The target is a DUF4406 domain-containing protein from Selenomonas, and the sequence given may be one domain of it.

Target sequence: MNLEGKIVFIAGAITGVTDYKEQFTSAEKNLQEQGATVINPAVLPSGLKWADYLRITKEMLQCADVVYVLPCWANSKGVLEELEVARKLDKEIIYAPTDEVDYAPLPWEPYVMSPFRAIQALGDMKEQFEAWDDVAALDMACRAIQYCWKNQPKQRI

Starting binder sequence: QSSLDFVQDEVDDYDGDLSEETEEMIDNLLDIAELLSIGEKAFPNSKLVKQGAKYLKKIVKALLQ

Predicted complex (target, then binder):
Amino acid sequence: MNLEGKIVFIAGAITGVTDYKEQFTSAEKNLQEQGATVINPAVLPSGLKWADYLRITKEMLQCADVVYVLPCWANSKGVLEELEVARKLDKEIIYAPTDEVDYAPLPWEPYVMSPFRAIQALGDMKEQFEAWDDVAALDMACRAIQYCWKNQPKQRI
Amino acid sequence: QSSLDFVQDEVDDYDGDLSEETEEMIDNLLDIAELLSIGEKAFPNSKLVKQGAKYLKKIVKALLQ
Repeated sequence: MNLEGKIVFIAGAITGVTDYKEQFTSAEKNLQEQGATVINPAVLPSGLKWADYLRITKEMLQCADVVYVLPCWANSKGVLEELEVARKLDKEIIYAPTDEVDYAPLPWEPYVMSPFRAIQALGDMKEQFEAWDDVAALDMACRAIQYCWKNQPKQRI
Repeated sequence: QSSLDFVQDEVDDYDGDLSEETEEMIDNLLDIAELLSIGEKAFPNSKLVKQGAKYLKKIVKALLQ
């Protein structure tokens, strides 16, 4: 993907993720190689109040053209909230690919494809269809999966 | 009755040959339908979640044409 001239915000889970800084840094380098100007919220100090952290990262997101979502997003209320804002602002959302599971386990993961992989697979399929109603069906399937993840009754680590 | 069964029925009704690429996409769609089946149990009154299987079945039909 060519990201030349784009401002890209990285969204991903940090609470309970031991290597989150490495994940964000690796993504930042990859995006910069594709021509992006990257806003990486992992550079913020860890000592901030959570409310202030969220205020800052939401403003960073507003400045971006594109939101790049790391694989561990489904367990993060902060990322889910940022995705809702991104959708309302019509930001382009790109989900990071994963060859294997490198995200926090979800309650039903051992039995089925992860919601993150599901969203990526549906998004990739859009290139196979020209009819607008087929593309819309793919987008609506993505929204159904995102609704389930955003509204999970419990989040466990 | 589950989203998986609903989408699987469309695949089971198909009697033709499929390319490897199409088979892979259908396999992914069936896995996604299973995920929605779990979501339906968690959100039994969500219209959006219930309609997700309908959209997956539409996509399967388009691939099988």

All structures and binding outcomes described here come from computation, and none has been measured.

The first variant combines D31R, I32K, E34N and A62M in the binder, and is predicted to bind much more weakly than the starting design. Originally, on binder helix 2, Asp31 rests against target Met113, Ile32 against target Met113, Ala118 and Leu122, and Glu34 against target Val112. Ala62, on helix 3, meets target Phe129. The variant has no reliably modelled position on the target. Placing a charged lysine in the nonpolar site of Ile32 is a plausible cause, but the substitutions cannot be judged separately. The starting design remains the current lead.

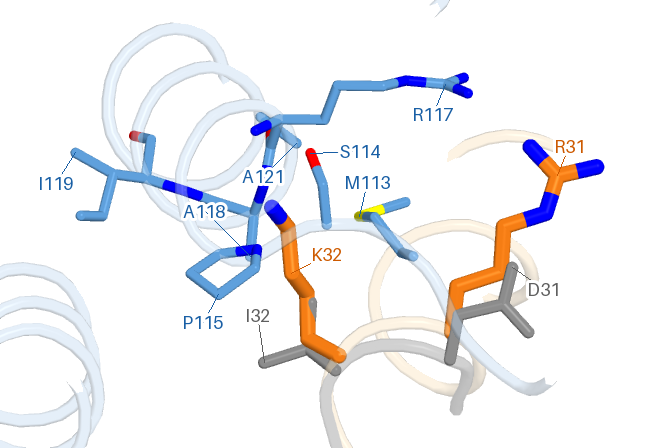
I32K and D31R near target Met113, Pro115 and Ala118, with the variant laid onto the earlier pose, old side chains in gray, new ones in orange and target residues in blue. In every panel, a dashed line is a polar contact in that particular model; the description keeps to bonds found in a majority of the models.

Y55F is predicted to be tolerated, with essentially no change in affinity. On binder helix 3, phenylalanine lies against target Ala137 and Met140 just as tyrosine does, and binder Ile59 picks up a contact with target Asp134. The tyrosine hydroxyl therefore seems dispensable. The current lead keeps Tyr55.

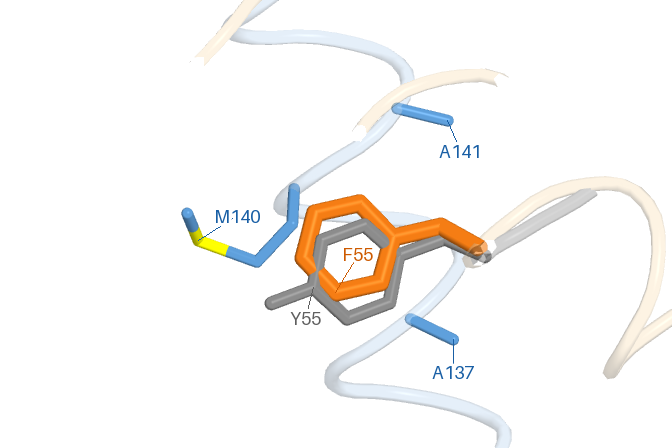
Y55F beside target Ala137, Met140 and Ala141.

With I32N, L35V, I38E and F43N together, predicted affinity falls steeply. In the current lead, Ile32 occupies its nonpolar site, Leu35 touches target Trp108, Pro115 and Ile145, and Ile38 also meets that tryptophan. Phe43, in a binder loop, reaches target Tyr147, Cys148 and Asn151. No dependable complex emerges for the variant. Every substitution shrinks a hydrophobic side chain or makes it polar, so the combined loss of buried nonpolar surface is a likely explanation. None is kept.

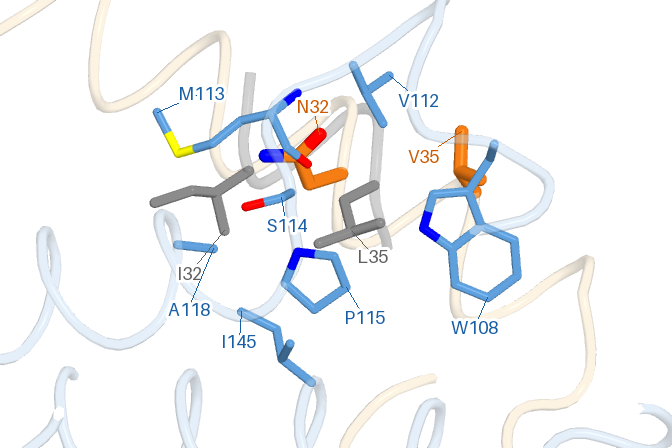
I32N and L35V near target Trp108, Met113, Pro115 and Ile145, with the variant laid onto the earlier pose.

K58L is predicted to be damaging. Binder Lys58, on helix 3, lies along target Asp133 and Ala137 and forms salt bridges with target Asp133 and Asp134. The placement of the leucine variant is uncertain. Leucine offers a hydrocarbon surface but cannot pair with a carboxylate, which suggests that this acidic patch needs the positive charge. Lys58 stays.

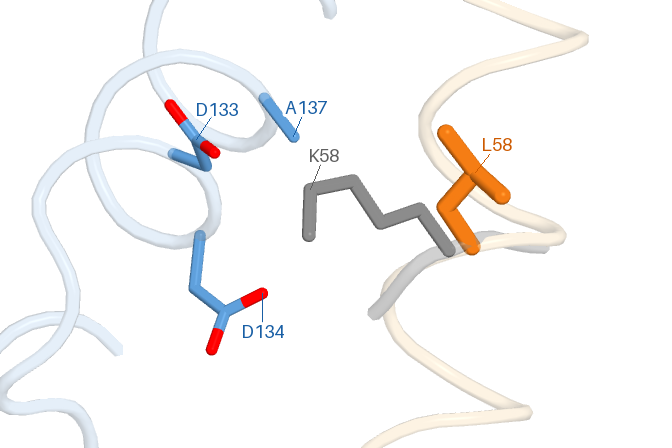
K58L next to target Asp133, Asp134 and Ala137.

For G39A, the predicted effect is strongly negative. Gly39, on binder helix 2, only grazes target Cys148, and the alanine variant cannot be placed with confidence. Adding a methyl group can disturb close helix packing, but the contacts do not explain so large a loss. The current lead is unchanged.

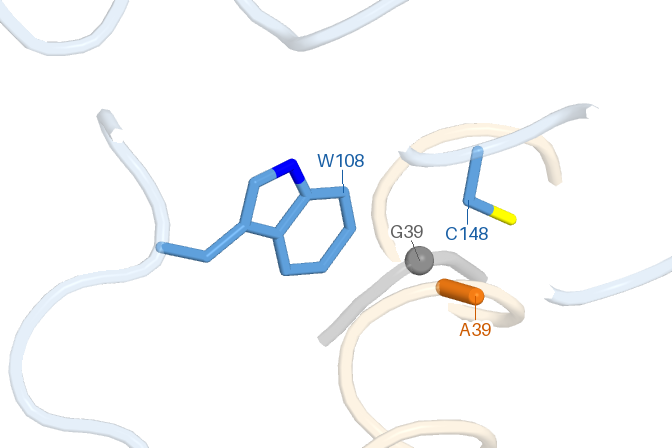
G39A near target Trp108 and Cys148.

A variant carrying E34I, L35Y, F43W and L63R is predicted to bind far more weakly. The substitutions span the interface, from Glu34 beside target Val112, through the hydrophobic contacts of Leu35 and Phe43, to Leu63 on binder helix 3, which touches target Phe129. No trustworthy arrangement is found for the new side chains. The larger rings at 35 and 43 may fit poorly, though no single substitution can be blamed. All are discarded.

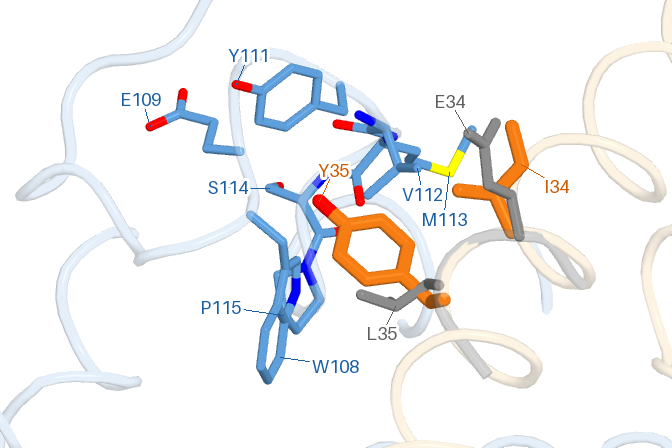
L35Y and E34I near target Trp108, Val112 and Pro115, with the variant laid onto the earlier pose.

V49A is predicted to bind more tightly. Val49, on binder helix 3, contacts target Tyr147 and Cys148, whereas alanine only brushes the cysteine. Elsewhere, binder Leu35 exchanges target Trp108 and Ile145 for Trp149, and binder Ile59 gains target Asp134. Since the smaller residue makes less contact itself, the benefit may come from letting the helices settle differently against the target. This variant becomes the current lead.

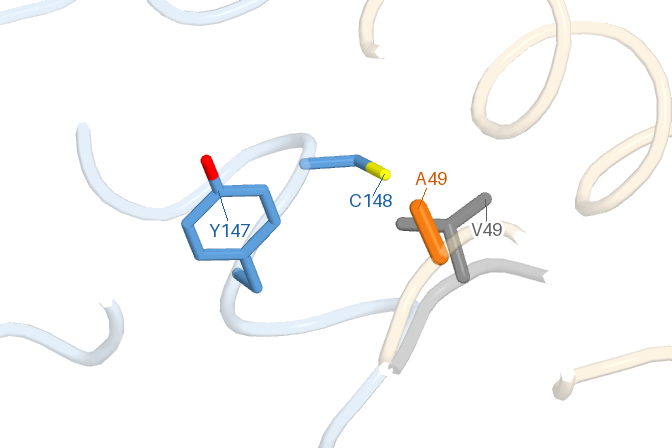
V49A beside target Tyr147 and Cys148, with the earlier binder laid onto the variant's pose.

When L48M and L63K are added, predicted affinity rises. Near the start of binder helix 3, Leu48 touches target Arg143, Ala144 and Tyr147, of which methionine retains only the tyrosine. At the other end, Lys63 preserves the leucine's contact with target Phe129 and adds a hydrogen bond to target Gln128. Binder Met25 also gains target Phe129, while binder Phe43 loses target Tyr147. Lysine seems well suited here, with a hydrocarbon stem for the ring and an amino group for the amide, but its contribution is not isolated. Both substitutions enter the current lead.

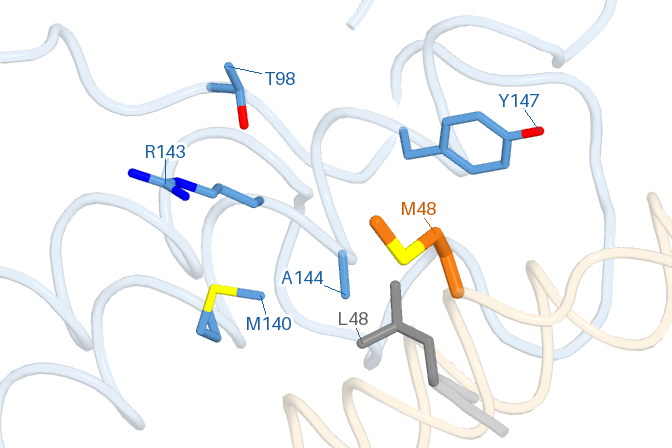
L48M near target Arg143, Ala144 and Tyr147.

The pair L35F and I59A is predicted to be severely damaging. In the current lead, Leu35 sits against target Pro115 and Trp149, while Ile59, on binder helix 3, fills the space by target Phe129, Ala137 and Leu138. The variant settles into no convincing binding mode. A rigid ring might crowd the first site and alanine might leave a cavity in the second, and either could account for the loss. Leu35 and Ile59 are retained.

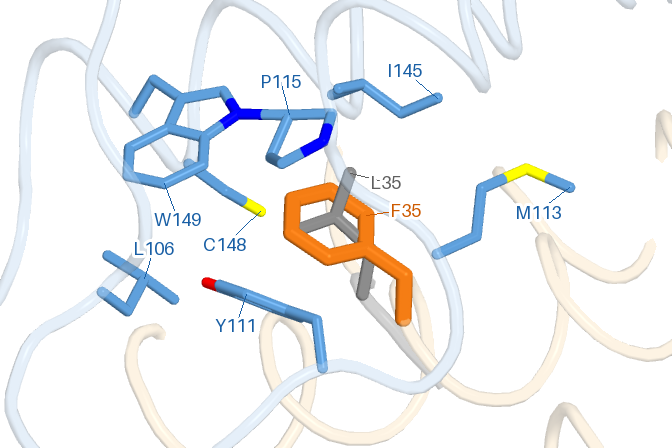
L35F among target Pro115, Ile145, Cys148 and Trp149.

Combining M48I with A62K gives a variant predicted to bind more weakly. Ile48 extends the methionine's contact with target Tyr147 to Arg143 and Ala144. Lys62 stays against target Phe129 and forms a salt bridge with target Asp134. Binder Leu35 and Phe43 regain target Ile145 and Tyr147, respectively, but binder Lys58 loses its packing against target Asp133 and Ala137. New contacts evidently do not guarantee a better prediction, and the pair is set aside.

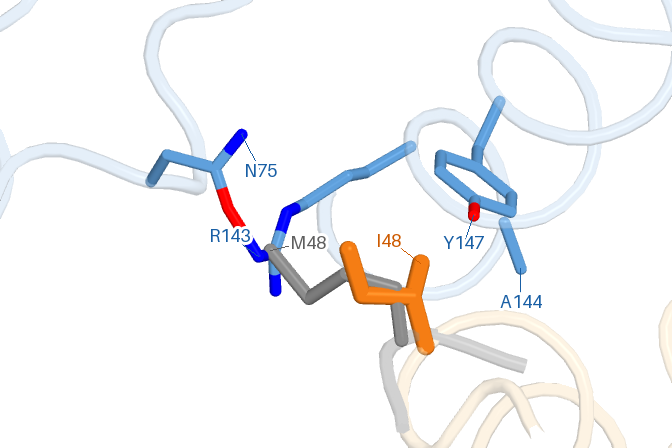
M48I beside target Arg143, Ala144 and Tyr147.

With A62K alone, predicted affinity falls. The lysine again adds a salt bridge to target Asp134 to the alanine's contact with target Phe129, and binder Lys58 again draws away from target Asp133 and Ala137. Positions 58 and 62 are about one helical turn apart, so a larger residue at 62 may interfere with the existing lysine. This substitution could explain the previous loss without any harm from Ile48. Ala62 stays.

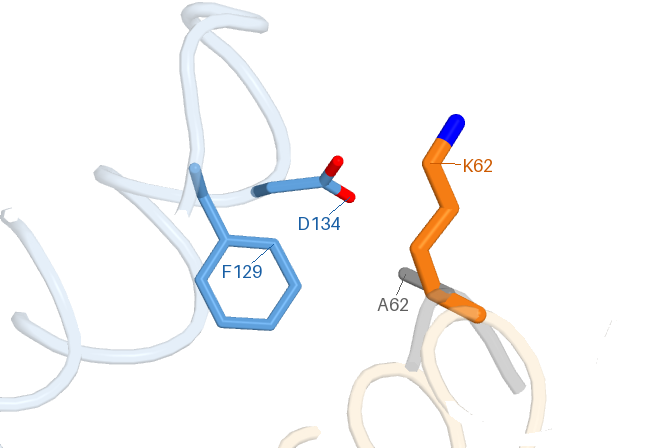
A62K near target Phe129 and Asp134.

The combination of L4K, E34N, G39Y and M48I is predicted to be advantageous. Position 4, on binder helix 1, has no persistent target contact as either residue. Asn34 only skims target Tyr111 and Val112, where glutamate rested against the valine. Tyr39 lies against target Cys148, which glycine no longer reaches steadily, and Ile48 touches target Ala144 as well as Tyr147. Meanwhile, binder Leu35 loses target Trp149 and binder Leu36 loses target Ala144.

Added packing at 39 and 48 may supply the gain, although the credit belongs to the set. Tyrosine's presence also argues against a simple lack of room at 39. G39A was tested with Val49 still present, so the surroundings may matter. The whole set passes into the current lead.

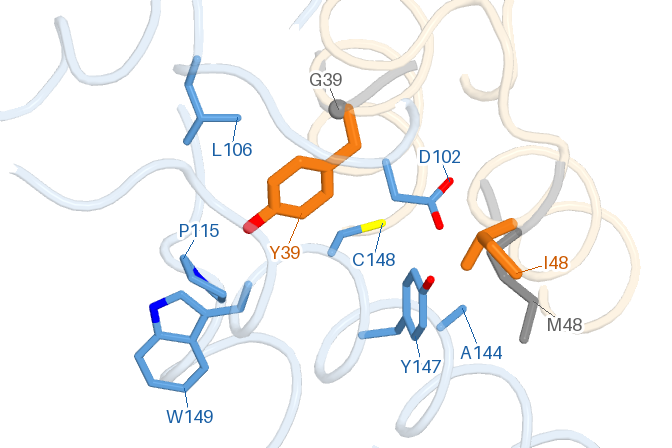
M48I and G39Y near target Ala144, Tyr147 and Cys148, with the earlier binder laid onto the variant's pose.

F43N leaves predicted affinity about where it was. By this stage, Phe43 in the binder loop touches only target Cys148, and asparagine makes no lasting contact. The ring appears to contribute little in this background, perhaps because binder Tyr39 also covers the cysteine. The current lead keeps Phe43.

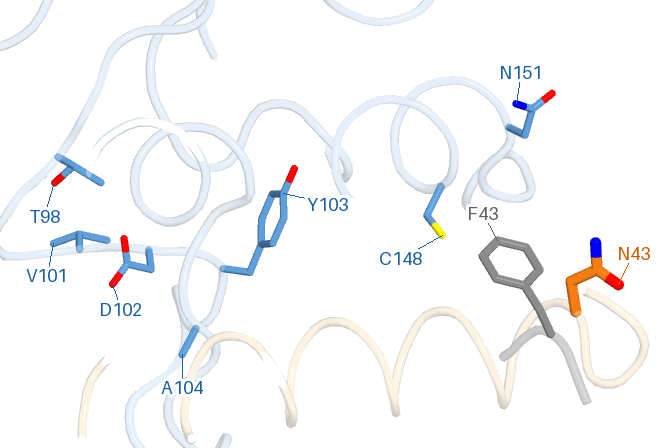
F43N near target Tyr103, Cys148 and Asn151.

The predicted effect of K63D is strongly negative. Binder Lys63 hydrogen-bonds to target Gln128 and leans on target Phe129, whereas the aspartate variant yields no reliable complex. Aspartate is short and negatively charged, so it probably cannot cover the ring as leucine and lysine do, and it cannot donate lysine's hydrogen bond. Lys63 is retained.

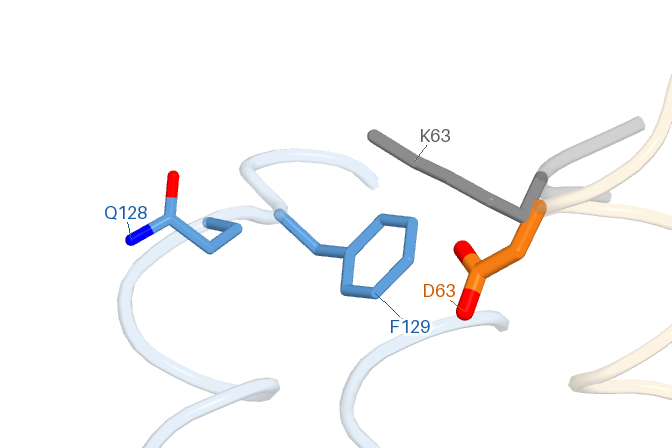
K63D beside target Gln128 and Phe129.

M25F and I38Y together are predicted to be tolerated, with no clear gain. On binder helix 2, Phe25 meets target Met125, Gln128 and Phe129, as methionine does, and Tyr38 takes over the isoleucine's contact with target Val112. Both sites seem to accommodate a ring without offering it new partners. Neither substitution is carried forward.

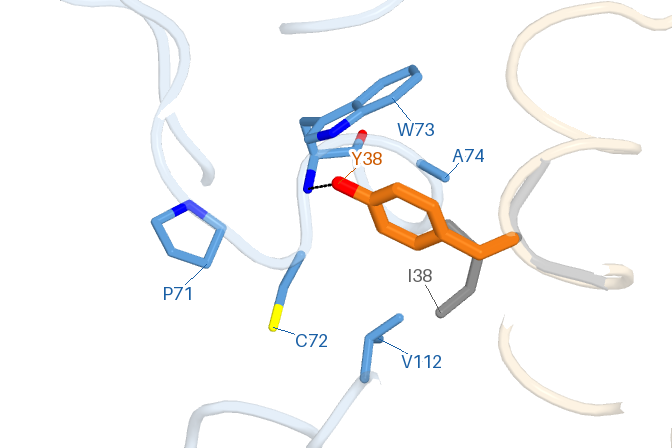
I38Y near target Trp73 and Val112, with the earlier binder laid onto the variant's pose.

For N28I, the predicted effect is neutral. Asn28, on binder helix 2, has only glancing contact with target Met113 and Met125, while isoleucine sits more firmly against the latter. That hydrophobic contact brings no evident benefit, perhaps because it lies at the rim of the interface. Asn28 stays.

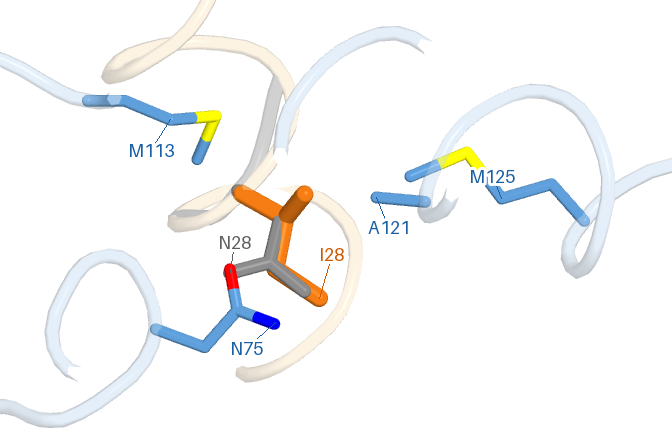
N28I near target Met113, Ala121 and Met125, with the earlier binder laid onto the variant's pose.

A variant with A42M, F43A, I59V and A62V is predicted to bind more weakly. Met42, on binder helix 2, reaches target Tyr103 where alanine had no steady partner, and Ala43 gives up target Cys148. Val59 keeps the isoleucine's partners with a smaller side chain, and Val62 touches target Asp134 as well as Phe129. Binder Asn28 gains target Ala121, but binder Lys58 loses packing against target Asp133. That echoes A62K and again hints at crowding, though looser filling at 59 could also matter. The current lead is unchanged.

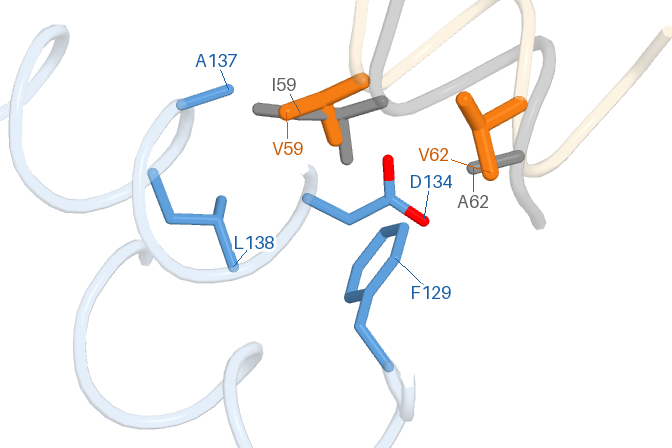
I59V and A62V among target Phe129, Asp134, Ala137 and Leu138.

The best design overall carries L4K, E34N, G39Y, L48I (by way of methionine), V49A and L63K. It is predicted to bind far more tightly than the starting design, with a confidently modelled interface.

Final binder sequence: QSSKDFVQDEVDDYDGDLSEETEEMIDNLLDIANLLSIYEKAFPNSKIAKQGAKYLKKIVKAKLQ

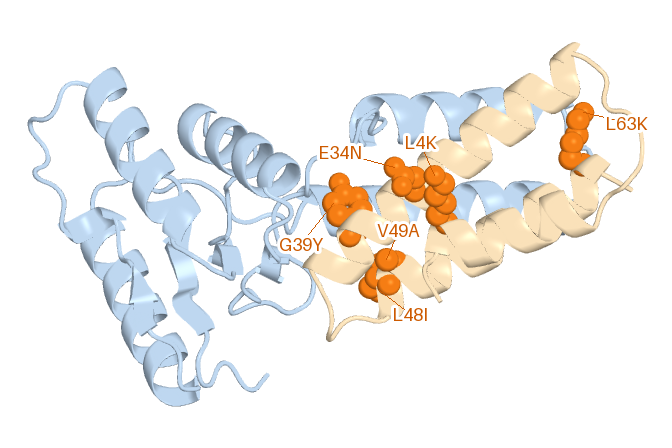
The whole final complex, with the target in pale blue, the binder in pale orange and side chains that differ from the start as orange spheres.

For this target, the predictions favor a largely hydrophobic face built from binder helices 2 and 3. On helix 2, Met25 and Leu29 cover target Met125, while Ile32, Leu35 and Leu36 cover the surface formed by target Met113, Pro115, Ala118, Leu122 and Ile145. On helix 3, Tyr55, Leu56 and Ile59 meet target Phe129, Ala137, Leu138, Met140 and Ala141. Medium-sized aliphatic residues look safest at 32, 35 and 59, although these positions were only changed in combinations.

Around target Tyr147 and Cys148, the predictions favor a small alanine at binder position 49, with Tyr39 and Ile48 supported as part of a group. Near the end of helix 3, they favor lysine at 58 for target Asp133 and Asp134, alanine at 62, and lysine at 63 for target Gln128 and Phe129. Binder positions 25, 28, 38, 43 and 55 accept the alternatives described with little predicted change in those backgrounds.

The predictions argue against polar residues in the hydrophobic center, removal of the charge at 58, extra bulk at 62, aspartate at 63 and, at least in the starting background, alanine at 39.